# Substitutions in a nanobody designed against ribosomal RNA large subunit methyltransferase E

Target, ribosomal RNA large subunit methyltransferase E: MKRSKSSRRWLDEHVNDPFVKRAQKDGLRSRSSYKLIELNEKDKLIRPGMLVMDLGSAPGGWSQVAGGIVGEKGRVLATDILPMGGLDNVDFVQGDFTEDAVFQQILDMLDGRQPDLIVSDIAPNISGVAAADQAASMYLVELTLDMVRQVLKPGGNYVVKVFQGEGSDEFLKDVRSSFEKVVIRKPEASRPRSREVYLVAKGFKG

Starting nanobody (VHH): QVQLQESGGGLVQAGGSLRLSCAASGSNFRYNRPGWYRQAPGKQREFVAISYFKHTVYAGSVKGRFTISRDNAKNTVYLQMNSLEPEDTAVYYCNVMPLTLRYWGQGTQVTVSA

Predicted complex (target, then binder):
């Protein structure tokens, strides 16, 4: 089957990506797992026994990493509209968490507890129209911050992927208004051409 | 099921103004991303404006002339179109996008005469 020039370039970059190859060798669900591993090493985000929420979790790369660290005495609560295979120490809710029924299911599973950490590596499907794609990405991160404000434990932490562009500076200011300290990280596992960065926000003011 | 009802189109002279409205039902509008697109005869549908939470985004061709706004209590999105030009002539569609779903209105005609 003949592939387009842009499709072939994407495939070549993905197939030859050392983090994709490493994830396959290490039994990890996604190269994105290494982004969380790097962030955790630098910022000390996840400890045994923690309750961690993973928003937009499928296929489970971040949940896999977090579940391994929090252990049997901790828990990861993961959610995505896409299905996700089971993982040790991870509870999964499939659905759109902006729907009242799904959000209530998440609250029921929290059972009055508040997450110590909320993480999200969520991204929209690309349409090819830059302004619309940037708006779609910023819409998704605003949804995760809304969840943070509803359920995150006071003093808890938040990690979110943000694509730099229109709206991202204002979003950063909004996050800083709710957290004691916010830093911007660019993991080595991020592709160099991507405008993605990660906000690491510590000390939720409640 | 989200249902969309557009209104406010019509004929206007160049330099004039129109205000489009789109009422949505069956959705939690606060968590939506309502927007406007347009399609001129023989052309592809193009992006005009999007609103999400407190933010607005515009196509370059309409910046400074068009303003998108919303009333979450009424589940309604608006497009205020000022300084209209003949090239703004098109059918204008609203859409709402809860998460990844896309719902479109039937469109309202805007015609700008020279």
């Amino acid at each position: 089957m003949k592939r387009s020039k842009s499709s072939r370039r994407w495939l070549d970059e993905h197939v030859n990506d050392p983090f994709v190859k490493r994830a396959q060798k290490d039994g990890l669900r996604s190269r994105s797992s290494y982004k969380l591993i790097e962030l955790n090493e630098k910022d000390k985000l996840i400890r045994p026994g923690m309750l961690v929420m993973d928003l937009g979790s499928a296929p489970g790369g971040w949940s896999q990493v977090a579940g391994g660290i929090v252990g049997e005495k901790g828990r990861v609560l993961a959610t995505d509209i896409l299905p996700m295979g089971g993982l040790d120490n991870v509870d999964f809710v499939q659905g759109d968490f902006t729907e009242d029924a799904v959000f209530q299911q998440i609250l029921d599973m929290l059972d009055g507890r508040q997450p110590d950490l909320i993480v999200s590596d969520i991204a929209p499907n690309i349409s090819g129209v830059a302004a619309a794609d940037q708006a779609a990405s910023m819409y998704l991160v605003e949804l995760t911050l809304d969840m943070v404000r509803q359920v995150l434990k006071p003093g808890g932490n938040y990690v979110v992927k943000v694509f730099q562009g229109e709206g991202s500076d204002e979003f950063l200011k909004d996050v800083r208004s709710s957290f004691e300290k916010v830093v911007i990280r660019k993991p080595e596992a991020s592709r160099p051409r991507s405008r993605e960065v990660y906000l690491v926000a510590k000390g939720f003011k409640g | 099921q989200v249902q969309l009802q557009e209104s406010g189109g019509g004929l206007v002279q160049a330099g004039g103004s129109l205000r489009l409205s789109c009422a949505a039902s069956g959705s939690n509008f606060r968590y939506n991303r309502p927007g406007w697109y347009r399609q001129a005869p023989g052309k592809q549908r193009e992006f005009v404006a999007i609103s999400y939470f407190k933010h607005t985004v515009y196509a370059g061709s309409v910046k400074g002339r068009f303003t998108i706004s919303r009333d979450n209590a009424k589940n309604t999105v608006y497009l205020q179109m000022n300084s209209l030009e003949p090239e703004d002539t098109a059918v204008y569609y609203c859409n709402v996008m809860p998460l990844t779903l896309r719902y479109w209105g039937q469109g309202t005609q805007v015609t700008v005469s020279a």

The site centred on the target's helical stretch from A131 to D146, where small alanines and the larger M138, Y139 and L143 lay alongside the acidic E142 and D146. Loop residues I81, D96 and T98 bordered it. The nanobody engaged this surface with all three CDRs and framework residue F47.

All structures and binding outcomes described here were computed, and none was measured experimentally. Residues are numbered sequentially along each chain, without an antibody numbering scheme. Each variant was compared with the baseline, the best design up to that point.

## N28D

Binder N28, in CDR1, only grazed target D100. With aspartate there, the nanobody was predicted to bind worse and had no reliable modelled pose. The substitution probably brought two negative charges close enough to repel.

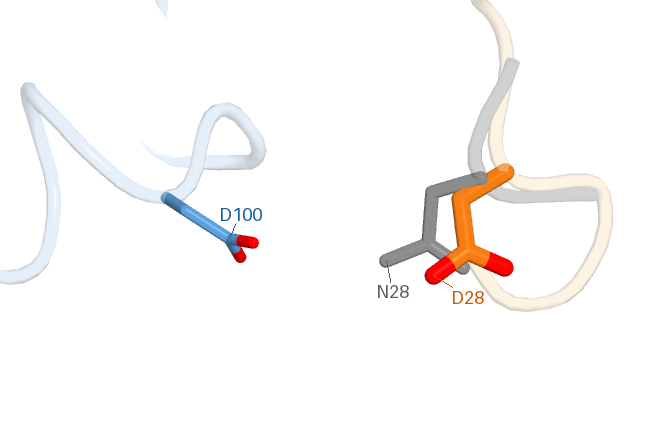
N28D near target D100, with the old side chain in gray, the new one in orange and target residues in blue, as in the other close-ups. Only one of the repeated predictions is pictured each time, with dashes for its possible hydrogen bonds; the description keeps to bonds found in a majority of the models.

## V57Y

In CDR2, binder V57 rested against target A135. The tyrosine variant was predicted to bind worse. Its placement on the target was uncertain, but a large ring may not fit where a compact valine met the helix.

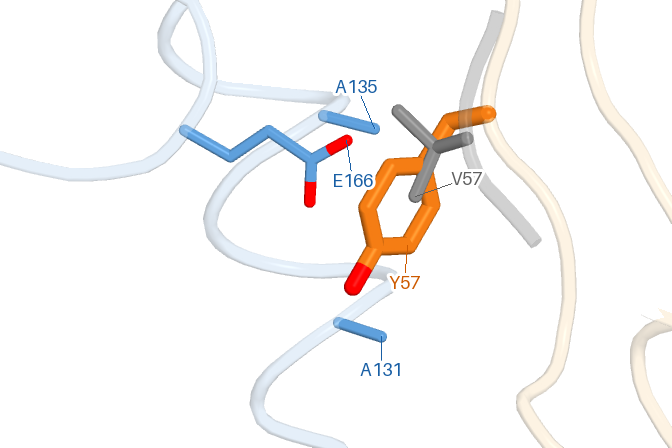
V57Y with target A131, A135 and E166.

## F53V

Binder F53, also in CDR2, laid its ring against target E142 and L143. Valine led to worse predicted binding, with no dependable pose. The shorter side chain plausibly could not cover the same surface.

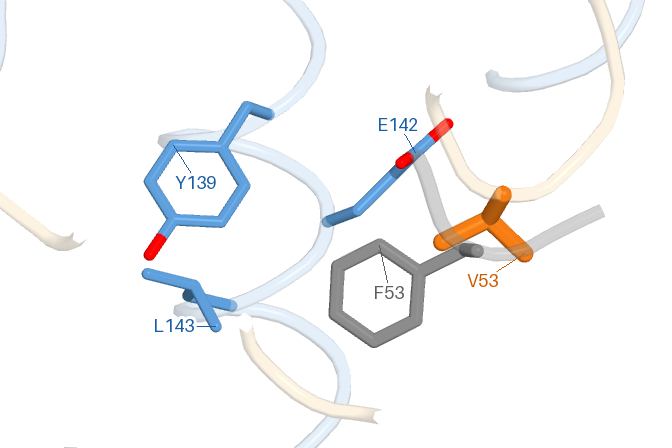
F53V beside target Y139, E142 and L143.

## R30I, N32F and V57F

In the binder's CDR1, R30 formed a salt bridge with target D146 and N32 brushed target Y139, while V57 in CDR2 contacted target A135. Replacing all three gave a variant predicted to bind worse, whose contacts could not be assigned reliably. Isoleucine cannot form the salt bridge, and F57 may have been too bulky, as suspected for Y57. The individual effects could not be separated.

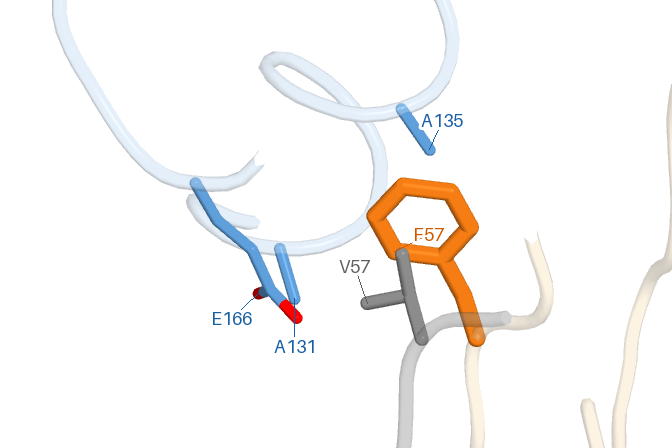
V57F with target A131, A135 and E166.

## L99I

Binder L99, in CDR3, sat against target I81 and D96, and its backbone hydrogen-bonded to target Y139. Isoleucine was predicted to bind worse and left the pose unresolved. It is as large and nonpolar as leucine but branches nearer the backbone, suggesting that shape mattered here.

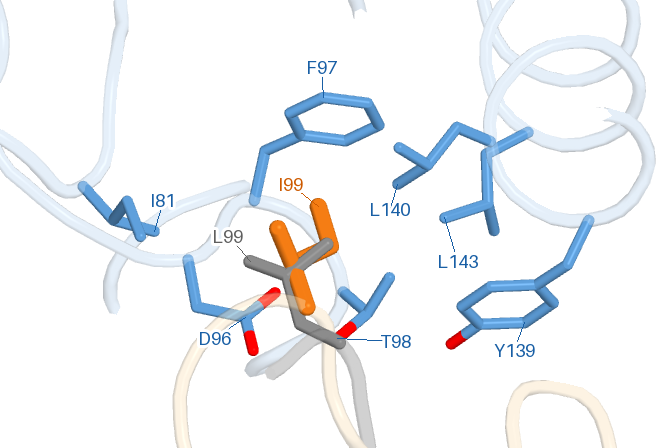
L99I among target I81, D96, F97, T98, Y139, L140 and L143.

## Y52A

The CDR2 residue Y52 spanned target A135, M138, Y139 and E142. Trimming it to alanine made predicted binding worse, and no trustworthy complex emerged. A methyl group would be expected to leave much of that helical face uncovered.

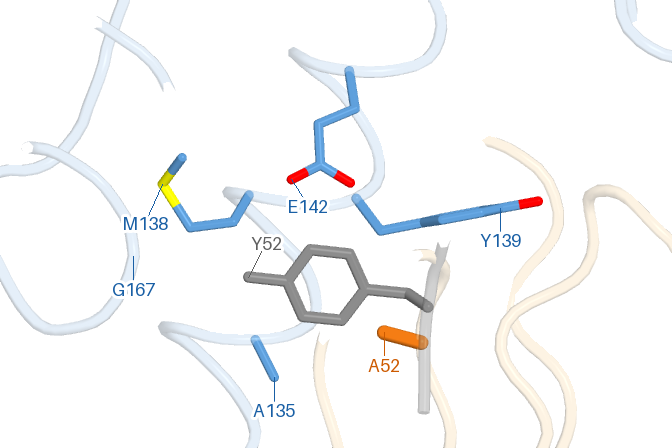
Y52A facing target A135, M138, Y139 and E142.

## F53H

Histidine replaced the binder phenylalanine that contacted target E142 and L143. This variant was predicted to bind worse, without a well-defined pose. Histidine kept a flat ring, but a smaller, more polar one, probably a poorer partner for the target's leucine.

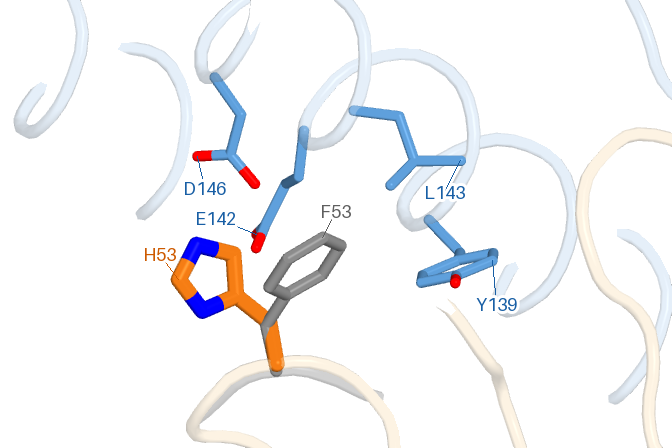
F53H with target Y139, E142, L143 and D146.

## L99H

Binder L99, which met target I81 and D96 and bonded through its backbone to target Y139, was changed to histidine. Predicted binding was worse and the arrangement of the complex uncertain. A rigid polar ring may have matched this partly nonpolar patch less well than leucine.

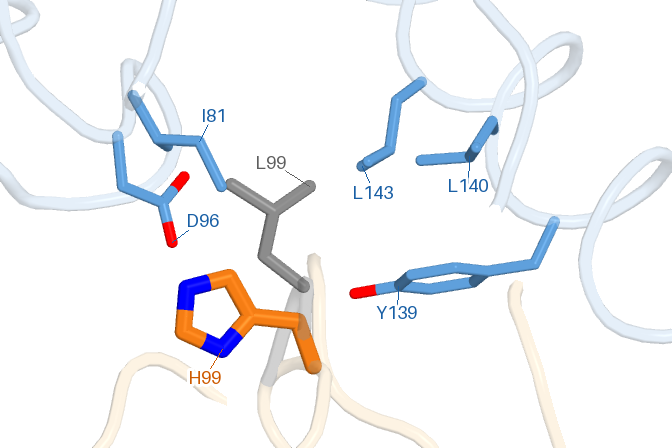
L99H with target I81, D96, Y139, L140 and L143.

## R30K, M97I and L99N

These substitutions affected the binder's R30 salt bridge to target D146, the marginal contact of CDR3 residue M97 with target Y139, and the contacts of L99 with target I81, D96 and Y139. The combination was predicted to bind worse and yielded no credible pose. Lysine retained the positive charge with a different geometry, isoleucine added a branch near the backbone, and asparagine gave up nonpolar surface. Any of them could have contributed.

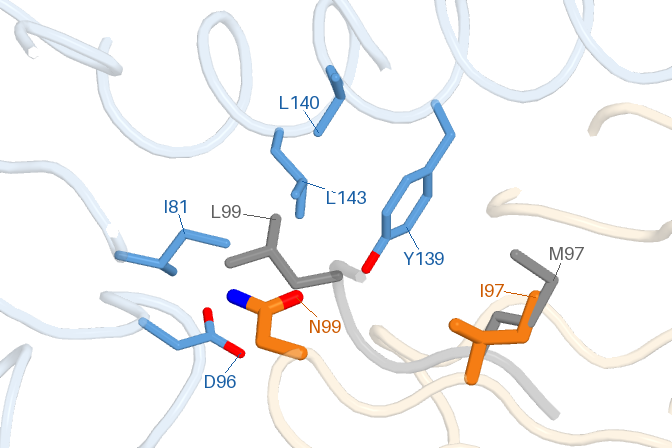
L99N and M97I near target I81, D96, Y139, L140 and L143.

## F53Y

Tyrosine added a hydroxyl to the binder ring that lay against target E142 and L143. The nanobody was predicted to bind worse and could not be placed with confidence. The hydroxyl may have been crowded, or shielded from water without finding a partner.

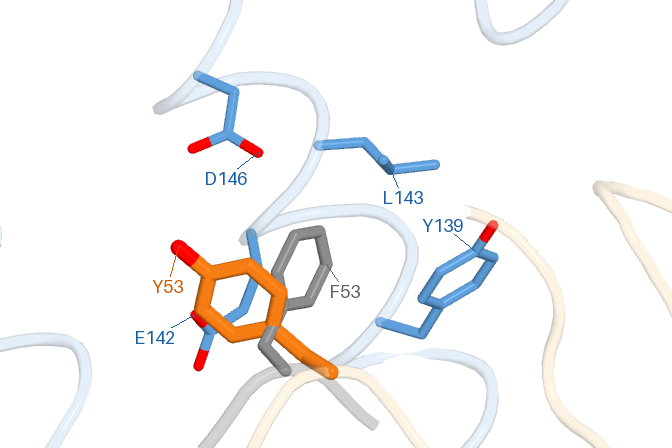
F53Y alongside target Y139, E142, L143 and D146.

## F53N

The same binder ring, in contact with target E142 and L143, was exchanged for asparagine. Worse binding was predicted, and the pose was unreliable. Together with valine, histidine and tyrosine, this suggested that the position needed both the size and the nonpolar character of phenylalanine.

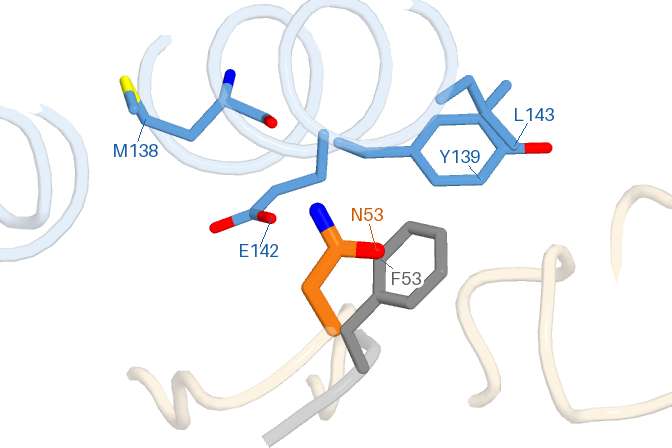
F53N laid onto the earlier design's pose, with target M138, Y139, E142 and L143.

## R33L

Binder R33, in CDR1, lay against target A136 and Y139 without forming a salt bridge. With leucine, the nanobody was predicted to bind far better, and this variant became the baseline.

L33 contacted the same target residues. In CDR3, binder M97 now pressed against target A136 and Y139, and binder T100 reached target I122. Binder Y31 lost its hydrogen bond and packing with target D146, and binder H55 lost its hydrogen bond to target E142. The likely explanation was that leucine covered a nonpolar patch without burying a charge and left room for CDR3 to settle, outweighing the lost polar contacts.

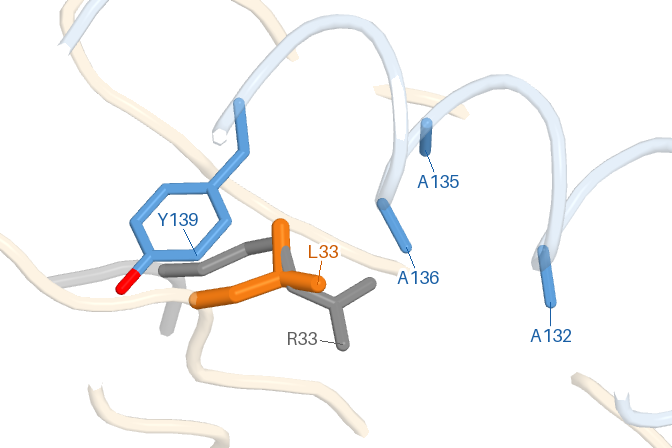
R33L against target A132, A135, A136 and Y139.

## Y31L

In the R33L baseline, the CDR1 residue Y31 contacted target T98 and L143, and its backbone hydrogen-bonded to target Y139. Leucine was predicted to bind worse and was not kept.

L31 made no consistent contact with the target. Binder N32 gained a hydrogen bond to target Y139, and binder M97 reached target P124 and L140, but the backbones of binder M97 and L99 lost their hydrogen bonds to Y139. In this sequence context, the loops appeared to have shifted around that tyrosine.

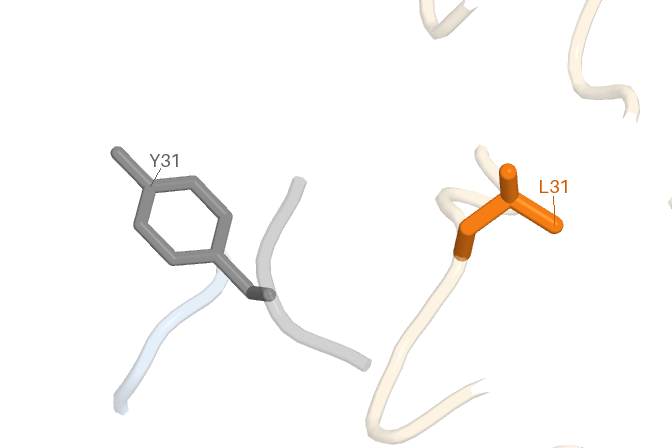
Y31L with the old binder laid onto the new pose and no target residue close enough to be drawn.

## F53L

Binder F53 still contacted target E142 and L143 when it was changed to leucine. The variant was predicted to bind far worse.

L53 retained E142 but lost L143. Binder M97 gained contact with target P124, while binder T100 left target L140 and formed a backbone hydrogen bond to target N125. Nonpolar character alone was apparently insufficient, and the full ring was probably needed to reach L143.

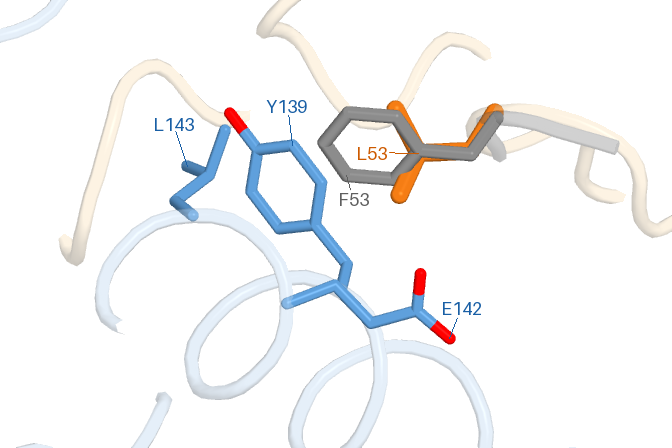
F53L with target Y139, E142 and L143.

## L33Y

Tyrosine replaced binder L33, which covered target A136 and Y139. Predicted binding was far worse, so leucine stayed.

Y33 kept those contacts, added target A135 and hydrogen-bonded to the backbone of target A132 and A136. The additional contacts therefore did not make a better design. Like arginine, tyrosine is long and polar at its tip, and it may have held neighbouring binder residues away from the helix.

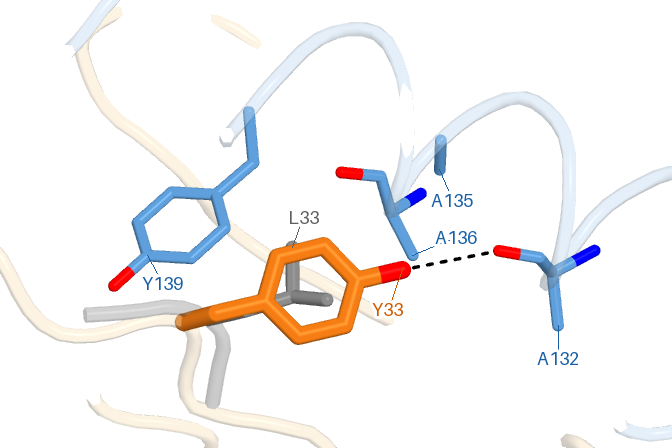
L33Y against target A132, A135, A136 and Y139.

## Y31L, N32T and R102Q

In the baseline, binder Y31 contacted target T98 and L143 and made a backbone hydrogen bond to target Y139. Binder N32 only skimmed Y139, and binder R102, in CDR3, only skimmed target A136. The triple variant was predicted to bind better, and all three substitutions joined R33L in the baseline.

This time L31 preserved the tyrosine's contacts, including the backbone bond. T32 remained marginal and Q102 had no lasting target contact. Binder N28 gained a hydrogen bond to target D100, binder R30 a salt bridge with target D146, and binder Y52 contact with target E142. Binder L99 lost target I81, and binder T100 lost target I122.

Because Y31L alone had been unfavourable, N32T, R102Q or both must have changed the balance, perhaps by helping CDR1 seat the leucine. Neither was examined separately.

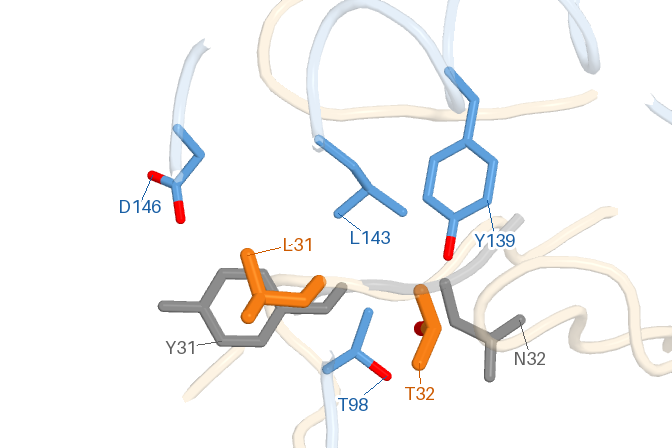
Y31L and N32T with target T98, Y139, L143 and D146.

## P34V

Binder P34, in CDR1, made no persistent contact with the target. Valine was predicted to bind better and was carried forward. V34 also stayed clear of the target, so direct contacts did not explain the result. Replacing proline restores a backbone NH and relaxes a conformational restriction, which may have helped to position the adjacent L33.

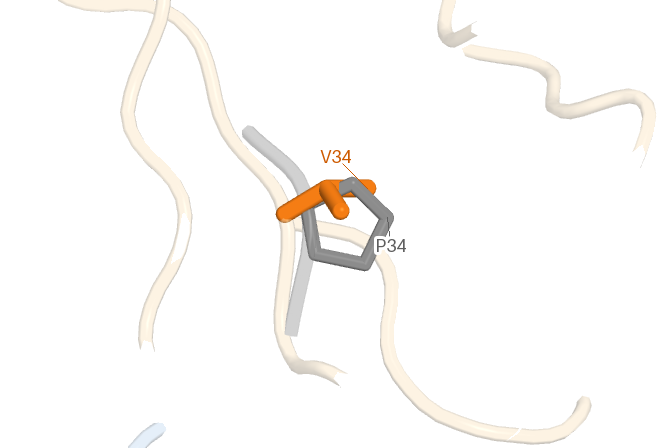
P34V, with no target residue close enough to be drawn.

## The final design

The best design overall carried Y31L, N32T, R33L, P34V and R102Q. It was predicted to bind far better than the starting nanobody, with a confidently modelled interface.

Final sequence: QVQLQESGGGLVQAGGSLRLSCAASGSNFRLTLVGWYRQAPGKQREFVAISYFKHTVYAGSVKGRFTISRDNAKNTVYLQMNSLEPEDTAVYYCNVMPLTLQYWGQGTQVTVSA

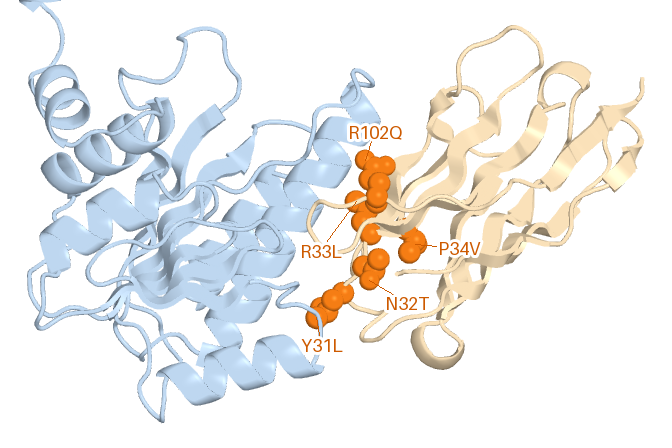
The final complex, with the target in pale blue, the binder in pale orange and the side chains that differ from the start as orange spheres.

## What the predictions favor at this site

The predictions favored closely fitted, mostly nonpolar side chains around target Y139. In the final model, binder L33 and M97 covered target A136 and Y139, and the backbones of binder L31, M97 and L99 hydrogen-bonded to that tyrosine. Position 33 did best with leucine rather than a long charged or aromatic residue. Binder Y52 and F53 supplied broad rings along the helix, and every replacement tried at either was predicted to bind worse.

Binder F47 and I50 covered the target's alanines between A131 and A135, and nearby position 57 favored valine over tyrosine. In CDR3, L99 met target D96, F97 and L143 and was preferred to isoleucine or histidine. Binder T100 contacted target I122 and L140, and binder L101 contacted target I81.

Polar partners suited the acidic rim. Binder N28 hydrogen-bonded to target D100 and the backbone of T98, and binder H55 to target E142. Binder R30 and K54 formed salt bridges with target D146 and E170, respectively.

The predictions argued against a negative charge near target D100, excess bulk at binder positions 33 and 57, and trimming the CDR2 rings. They supported valine over proline at binder position 34, away from the contact surface, and leucine at position 31 only in company with other substitutions.